Student: What chemical problem does this site pose for a binder?

Tutor: The target is an Lrp/AsnC family transcriptional regulator from unclassified Nitrososphaerota, possibly just one domain of it. The site spans strands and loops where aromatic and aliphatic side chains lie beside charges of both signs. A binder has to cover the greasy parts without stranding the polar ones.

Student: The binder is a nanobody, and I number each chain sequentially, without an antibody scheme.

The target sequence is MPYLLWCRVGVMPTAFVLVKCEQGTEERIIQDLNRSDSIREVQPTIGHYDLIAKITSPSTEHINDIIEEIQRDDKVHLAQVLLRMNQIVEAT

The starting design is QVQLVETGGGLVQPGGSLRLSCTASGFIDDIELMTWYRQAPGKQRELVAVIIVDNGQANYTDSVRGRFTISRDNTKNMVYLQMNSLKPEDTAVYYCNVAFYDSWGQGTQVTVSS

Computed backbone of the complex, before any changes:
Amino acid sequence: MPYLLWCRVGVMPTAFVLVKCEQGTEERIIQDLNRSDSIREVQPTIGHYDLIAKITSPSTEHINDIIEEIQRDDKVHLAQVLLRMNQIVEAT
Amino acid sequence: QVQLVETGGGLVQPGGSLRLSCTASGFIDDIELMTWYRQAPGKQRELVAVIIVDNGQANYTDSVRGRFTISRDNTKNMVYLQMNSLKPEDTAVYYCNVAFYDSWGQGTQVTVSS
Repeated sequence: MPYLLWCRVGVMPTAFVLVKCEQGTEERIIQDLNRSDSIREVQPTIGHYDLIAKITSPSTEHINDIIEEIQRDDKVHLAQVLLRMNQIVEAT
Repeated sequence: QVQLVETGGGLVQPGGSLRLSCTASGFIDDIELMTWYRQAPGKQRELVAVIIVDNGQANYTDSVRGRFTISRDNTKNMVYLQMNSLKPEDTAVYYCNVAFYDSWGQGTQVTVSS
């Protein structure tokens, strides 16, 4: 086990989440999602009912909490994790 | 600005196969996620498949899982959708998109009919 000079290499859990919502609620839901610092990007799909959100956090539990909050909206029919990945980030 | 071109659509009999291609060109600094969507006549557009470009992880909507395969060729900024065991309900215009860029192609028509 070689010890190296410690360099901070962050591995941040990331999830890409499909959000299916009721017709006509997309803009409000996008605005709600954008209030979270952990939601990095939100893109409507083609079609008015689906969004893709990129969620990044140092904690997988925090990502799961955000997904649960999204699912609690009564106009959200589904919040489904499409993909998960770890992401190397520069120091901050 | 990313430009997207979809090709490979056509008319095919049920049970047949097609391979769609999506070429991304222009300034591409850090593409993470590419997607295929489709829109059938009289229906809402729907996500079909998604891939992380760097590592090839993919996922699919349930209606195409096991029949469609998304893949990439990193040397050419190309993404493919291999469609096998095609059914009439797969008839749609298919679009590719680079996620989180406001960039869409014109789509390619897939028609599955006898």

How do they meet?

Tutor: All structures and binding effects here are computed predictions, not laboratory measurements. The binder's E32 and L33 in CDR1, I52 in CDR2 and F100 in CDR3 gather around target F16, and E32 forms a salt bridge with target K54. Binder V50 rests on target L82, and framework Y37 on target T45. Each variant makes one substitution in the incumbent, the best design so far.

Student: Is I to V at position 52 predicted to improve on the starting design?

Tutor: Yes, and it becomes the incumbent. In CDR2, isoleucine touches target F16 and L83, while valine keeps F16 and trades L83 for L82 and R84. Binder D30 also gains a salt bridge with target R84, and binder E46 and N59 reach target I46 and Y49. Removing one carbon may let the surfaces settle together.

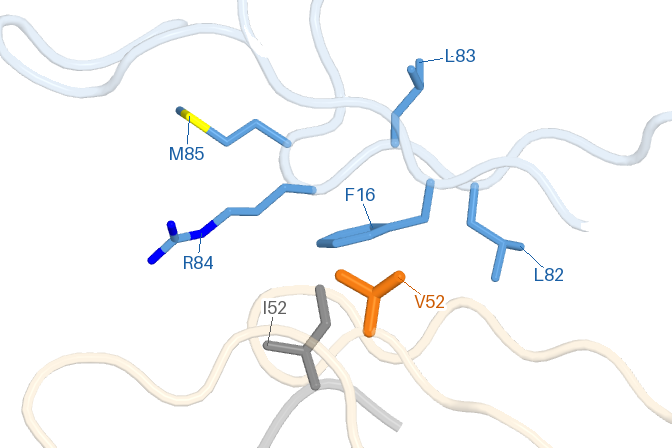
I to V at position 52 near target F16, L82, L83 and R84, with the old side chain gray, the new one orange and target residues blue. Throughout, dashed lines are the polar contacts of just the one model drawn; a bond that most other predictions lack is treated as absent in the text.

Student: Should D to L at position 54 count as a predicted gain of binding?

Tutor: No, it is predicted to lose a great deal. This CDR2 aspartate lies against target R84 and forms a salt bridge with it. With leucine, the model cannot place the binder reliably, plausibly because a hydrocarbon offers the arginine no countercharge.

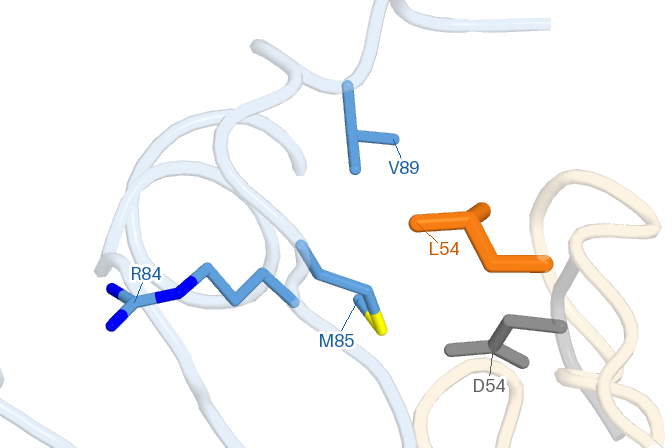
D to L at position 54, with target R84, M85 and V89.

Student: Is N to D at position 59 likely to harm binding?

Tutor: Yes, harm is predicted. The CDR2 asparagine packs against target L18, Y49 and L82 and hydrogen bonds to Y49. Aspartate keeps that bond and L82, and touches Q80, but stops packing on L18 and Y49. Other contacts reshuffle, and binder D30 loses its salt bridge. A charge may be unwelcome among these greasy neighbours.

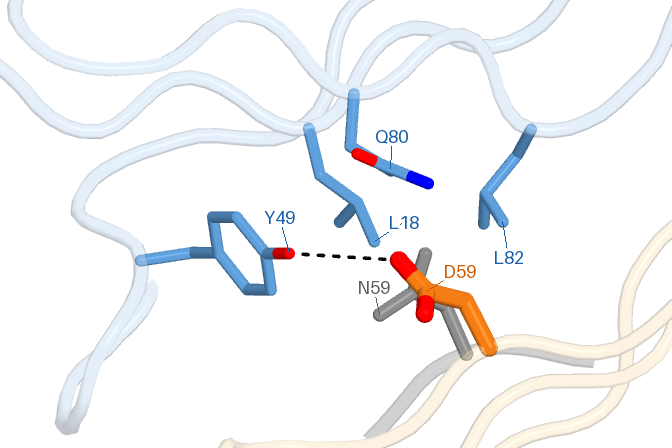
N to D at position 59, with target L18, Y49, Q80 and L82.

Student: What does N to S at position 55 do to predicted affinity?

Tutor: It raises it, so serine joins V52 in the incumbent. Both residues hydrogen bond from CDR2 to the backbone of target L83, but serine also nestles against R84 and M85. Binder D54 gains a hydrogen bond to the target's M85 backbone, and binder V50 contacts target L82. The shorter side chain seems to let the loops approach more closely.

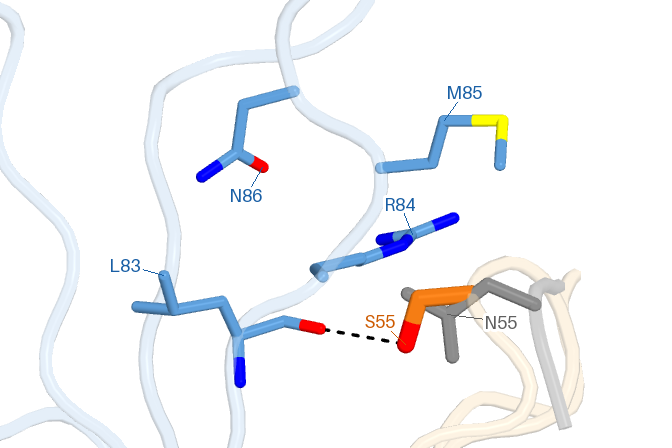
N to S at position 55, with target L83, R84 and M85.

Student: Can T to R at position 35 be expected to help engage the target?

Tutor: No, it is predicted to be strongly detrimental. This CDR1 threonine only grazes target I52, and arginine leaves no dependable docked arrangement. There may be no room for a long, charged side chain here.

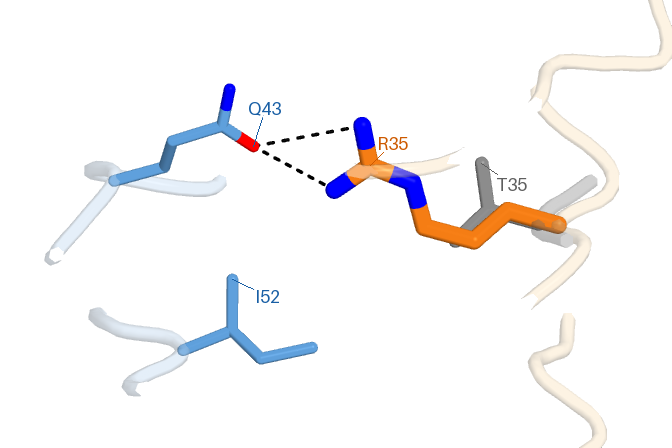
T to R at position 35, with target Q43 and I52.

Student: Should the variant with A to G at position 99 bind worse than the incumbent?

Tutor: Yes, far worse in the prediction. Either residue just brushes target Q43, but with glycine the neighbouring binder F100 loses its backbone hydrogen bond to Q43. Glycine's flexibility probably loosens CDR3, so a residue can matter through the shape it holds.

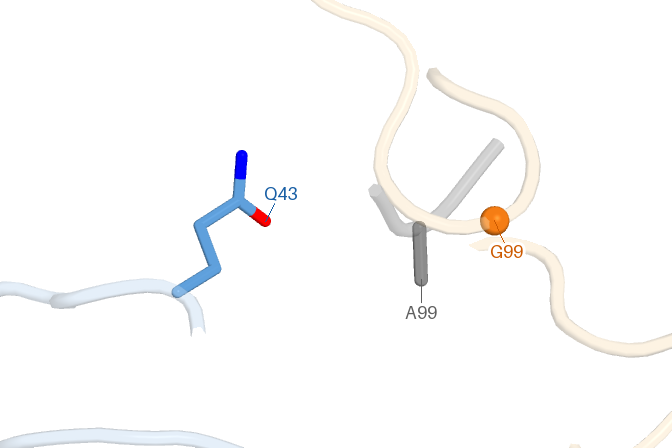
A to G at position 99, with target Q43.

Student: Is V to A at position 52 a predicted improvement?

Tutor: No, it is roughly equal, and valine stays. Alanine keeps target F16 but gives up L82 and R84. Binder D54 loses its bond to target M85, while binder S55 gains hydrogen bonds to target R84 and N86, and binder Q57 another to N86. These may offset the losses.

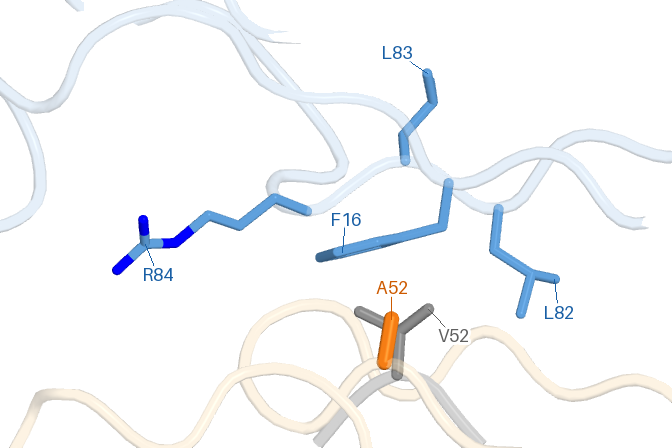
V to A at position 52, with target F16, L82, L83 and R84.

Student: Is S to T at position 55 predicted to gain binding?

Tutor: No, it loses binding in the model. Like serine, threonine bonds to the target's L83 backbone and lies against R84 and M85, so the contacts do not explain the drop. The extra methyl might crowd a close fit.

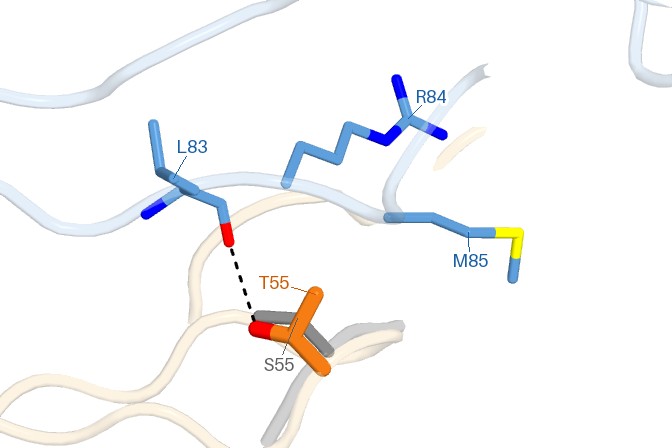
S to T at position 55, with target L83, R84 and M85.

Student: Is Q to R at position 57 likely to be harmful?

Tutor: Yes, likely harmful. The CDR2 glutamine rests on target L82 and hydrogen bonds to the L83 backbone. Arginine merely leans on L83. It can donate hydrogen bonds, but perhaps its length and geometry do not suit this one.

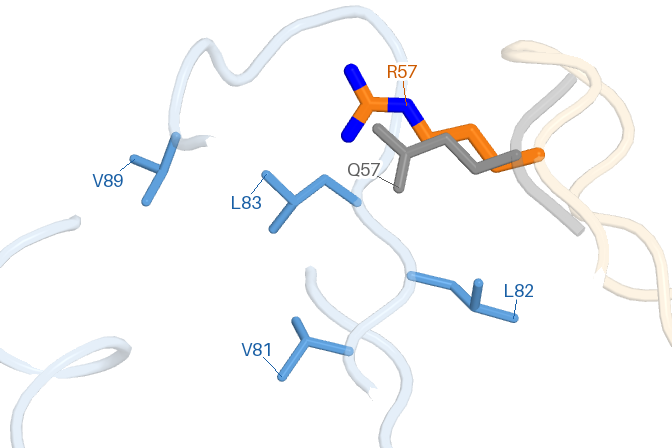
Q to R at position 57, with target V81, L82 and L83.

Student: How does D to G at position 30 affect predicted affinity?

Tutor: It leaves it about the same, and aspartate stays. Despite its earlier salt bridge, this CDR1 residue has no consistent target contact in the incumbent, and glycine only skims target W6 and R8. There seems to be little to lose.

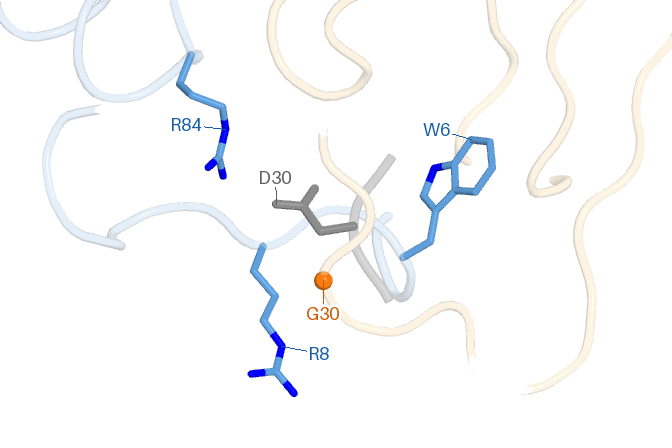
D to G at position 30, with target W6, R8 and R84.

Student: Can E to L at position 32 be regarded as beneficial in the model?

Tutor: No, it is severely detrimental. The glutamate lies against target F16 and R84 and forms salt bridges with both K54 and R84. Leucine yields no trustworthy complex. It could suit the aromatic ring, but presumably leaves two positive charges short of a partner.

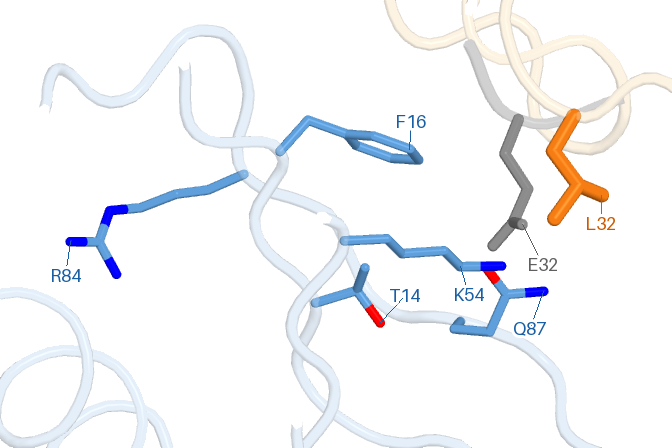
E to L at position 32, with target F16, K54 and R84.

Student: Is S to I at position 55 expected to bind worse than the incumbent?

Tutor: Yes, much worse. Serine's backbone bond to target L83 and its fit against R84 and M85 give way to an uncertain placement of the whole binder. Isoleucine is bulkier and has no hydroxyl. With asparagine and threonine also trailing serine, the spot appears to favor something small and polar.

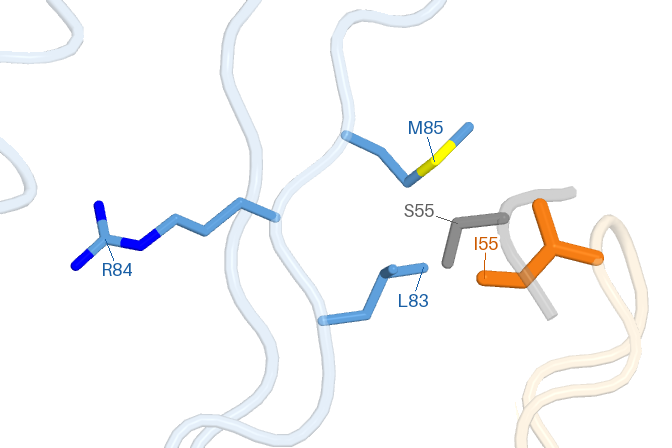
S to I at position 55, with target L83, R84 and M85.

Student: Is E to W at position 32 predicted to improve on the incumbent?

Tutor: No, it is a large step backward. Tryptophan makes no lasting target contact, so both salt bridges and the packing on F16 vanish, and binder N59 leaves target L82. As with leucine, hydrophobic surface appears to be no replacement for the negative charge.

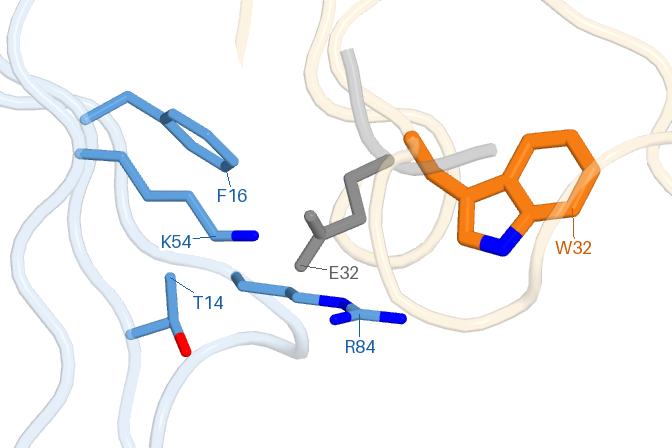
E to W at position 32, with target F16, K54 and R84.

Student: Would V to Y at position 52 be a predicted gain of binding?

Tutor: No, a heavy loss. Tyrosine keeps target F16 and reaches M85 instead of L82 and R84, and the binder shifts. Its framework finds new contacts with target T45, I46 and L82, but binder E32 loses target F16 and its salt bridge to R84. Since alanine matches valine and isoleucine trails it, the ring is probably too large.

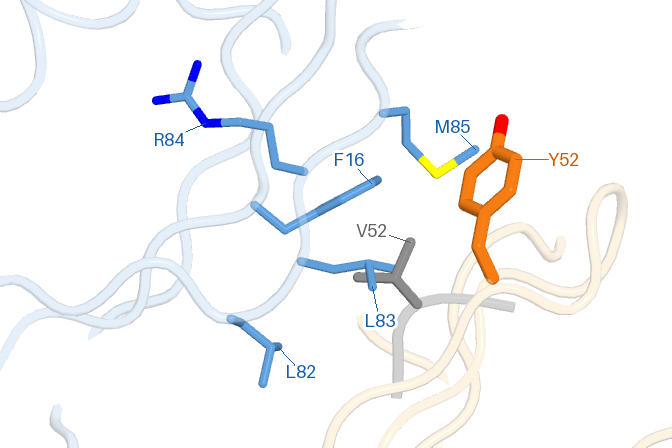
V to Y at position 52, with target F16, L82, R84 and M85.

Student: Is D to Y at position 30 likely to hurt binding?

Tutor: Yes, it is predicted to. Where aspartate has no stable contact, tyrosine packs against target R84 and hydrogen bonds to it, so the contacts alone do not account for the result. It might compete with binder E32 and D54 for that arginine.

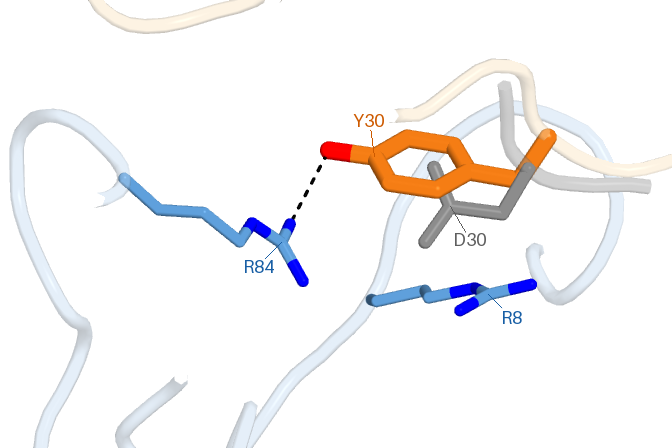
D to Y at position 30, with target R8 and R84.

Student: What does V to W at position 50 do to predicted affinity?

Tutor: It reduces it sharply. This CDR2 valine sits against target L18 and L82, whereas tryptophan leaves the model with no convincing way to dock. The two leucines suit a hydrophobic partner, but an indole is probably too bulky.

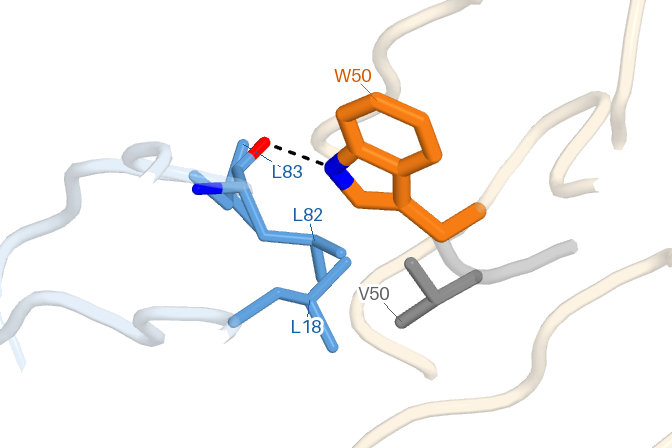
V to W at position 50, with target L18, L82 and L83.

Student: Is F to R at position 100 expected to benefit engagement?

Tutor: No, it is predicted to be very detrimental. Phenylalanine spans target F16, E41, Q43, I52 and K54, and its backbone bonds to Q43. Arginine retains only the E41 contact and brings a positive charge close to K54. Binder L47 and N59 also lose hold of target T45 and Y49. Lost packing and repulsion probably both contribute.

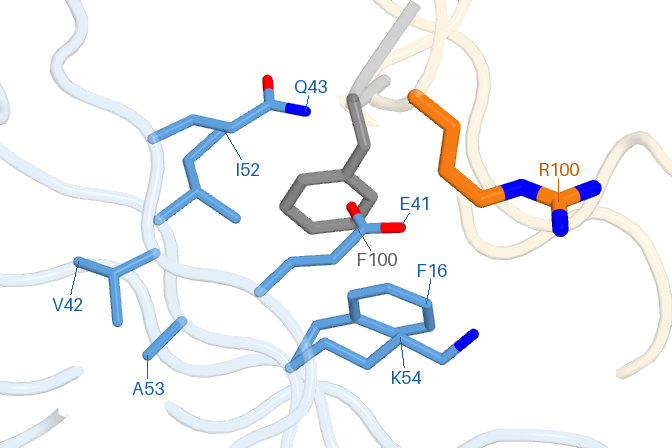
F to R at position 100, with target F16, E41, Q43, I52 and K54.

Student: Should V to F at position 50 bind worse than the incumbent?

Tutor: Yes, far worse by prediction. Valine's fit against target L18 and L82 is again replaced by no reliable complex. Two aromatic side chains with the same outcome suggest that space is the limit.

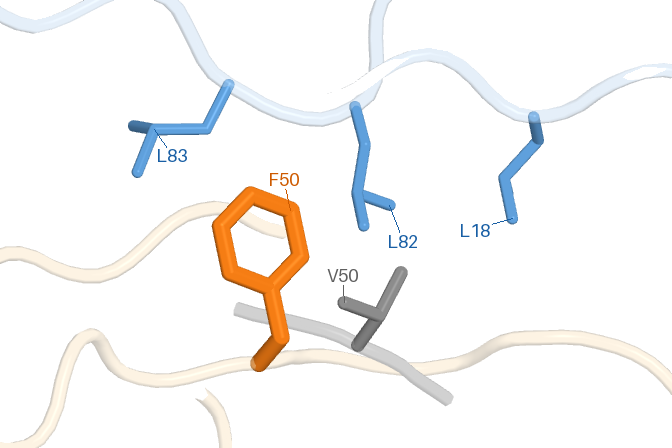
V to F at position 50, with target L18, L82 and L83.

Student: Is Q to V at position 57 a predicted improvement?

Tutor: No, a step backward. Valine still touches target L82, but its side chain cannot hydrogen bond to the L83 backbone. Arginine loses that bond too, which suggests it is what makes glutamine useful.

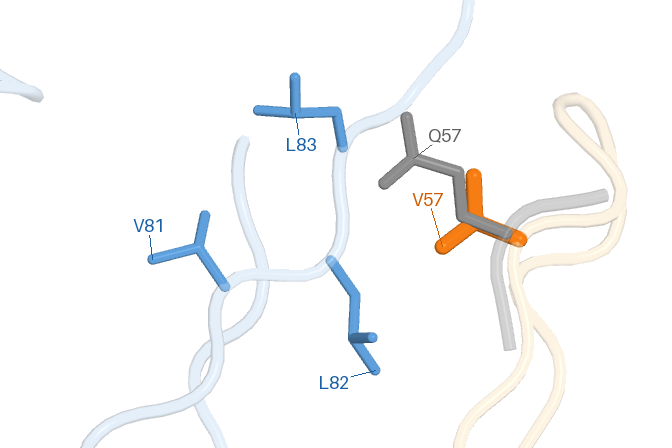
Q to V at position 57, with target V81, L82 and L83.

Student: Which design comes out best overall?

Tutor: The one carrying I to V at position 52 and N to S at position 55. It is predicted to bind far better than the start, with moderate confidence in the modelled interface.

Its sequence is QVQLVETGGGLVQPGGSLRLSCTASGFIDDIELMTWYRQAPGKQRELVAVIVVDSGQANYTDSVRGRFTISRDNTKNMVYLQMNSLKPEDTAVYYCNVAFYDSWGQGTQVTVSS

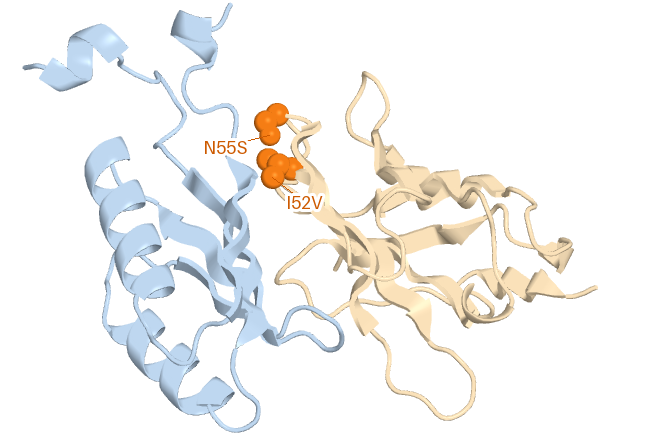
The whole final complex, with the target pale blue, the binder pale orange and the side chains that differ from the start as orange spheres.

Student: So what does this target want from a binder?

Tutor: The predictions favor an aromatic F100 beside target F16 and I52, with A99 apparently steadying its backbone bond to Q43. They favor acidic side chains at binder positions 32 and 54, the first pairing with target K54 and both with R84. The patch of target F16, L18 and L82 suits compact hydrophobic residues: valine at binder position 50, and valine or alanine at 52. Binder S55 and Q57 supply hydrogen bonds to the target's L83 backbone, and neutral N59 is preferred to aspartate beside target Y49.

The predictions disfavor aromatic rings at binder positions 30, 50 and 52, hydrophobic replacements at 32 and 54, anything larger than serine at 55, arginine at 35, 57 or 100, valine at 57 and glycine at 99. Overall, they favor a close fit that keeps the target's charges and backbone paired over added bulk.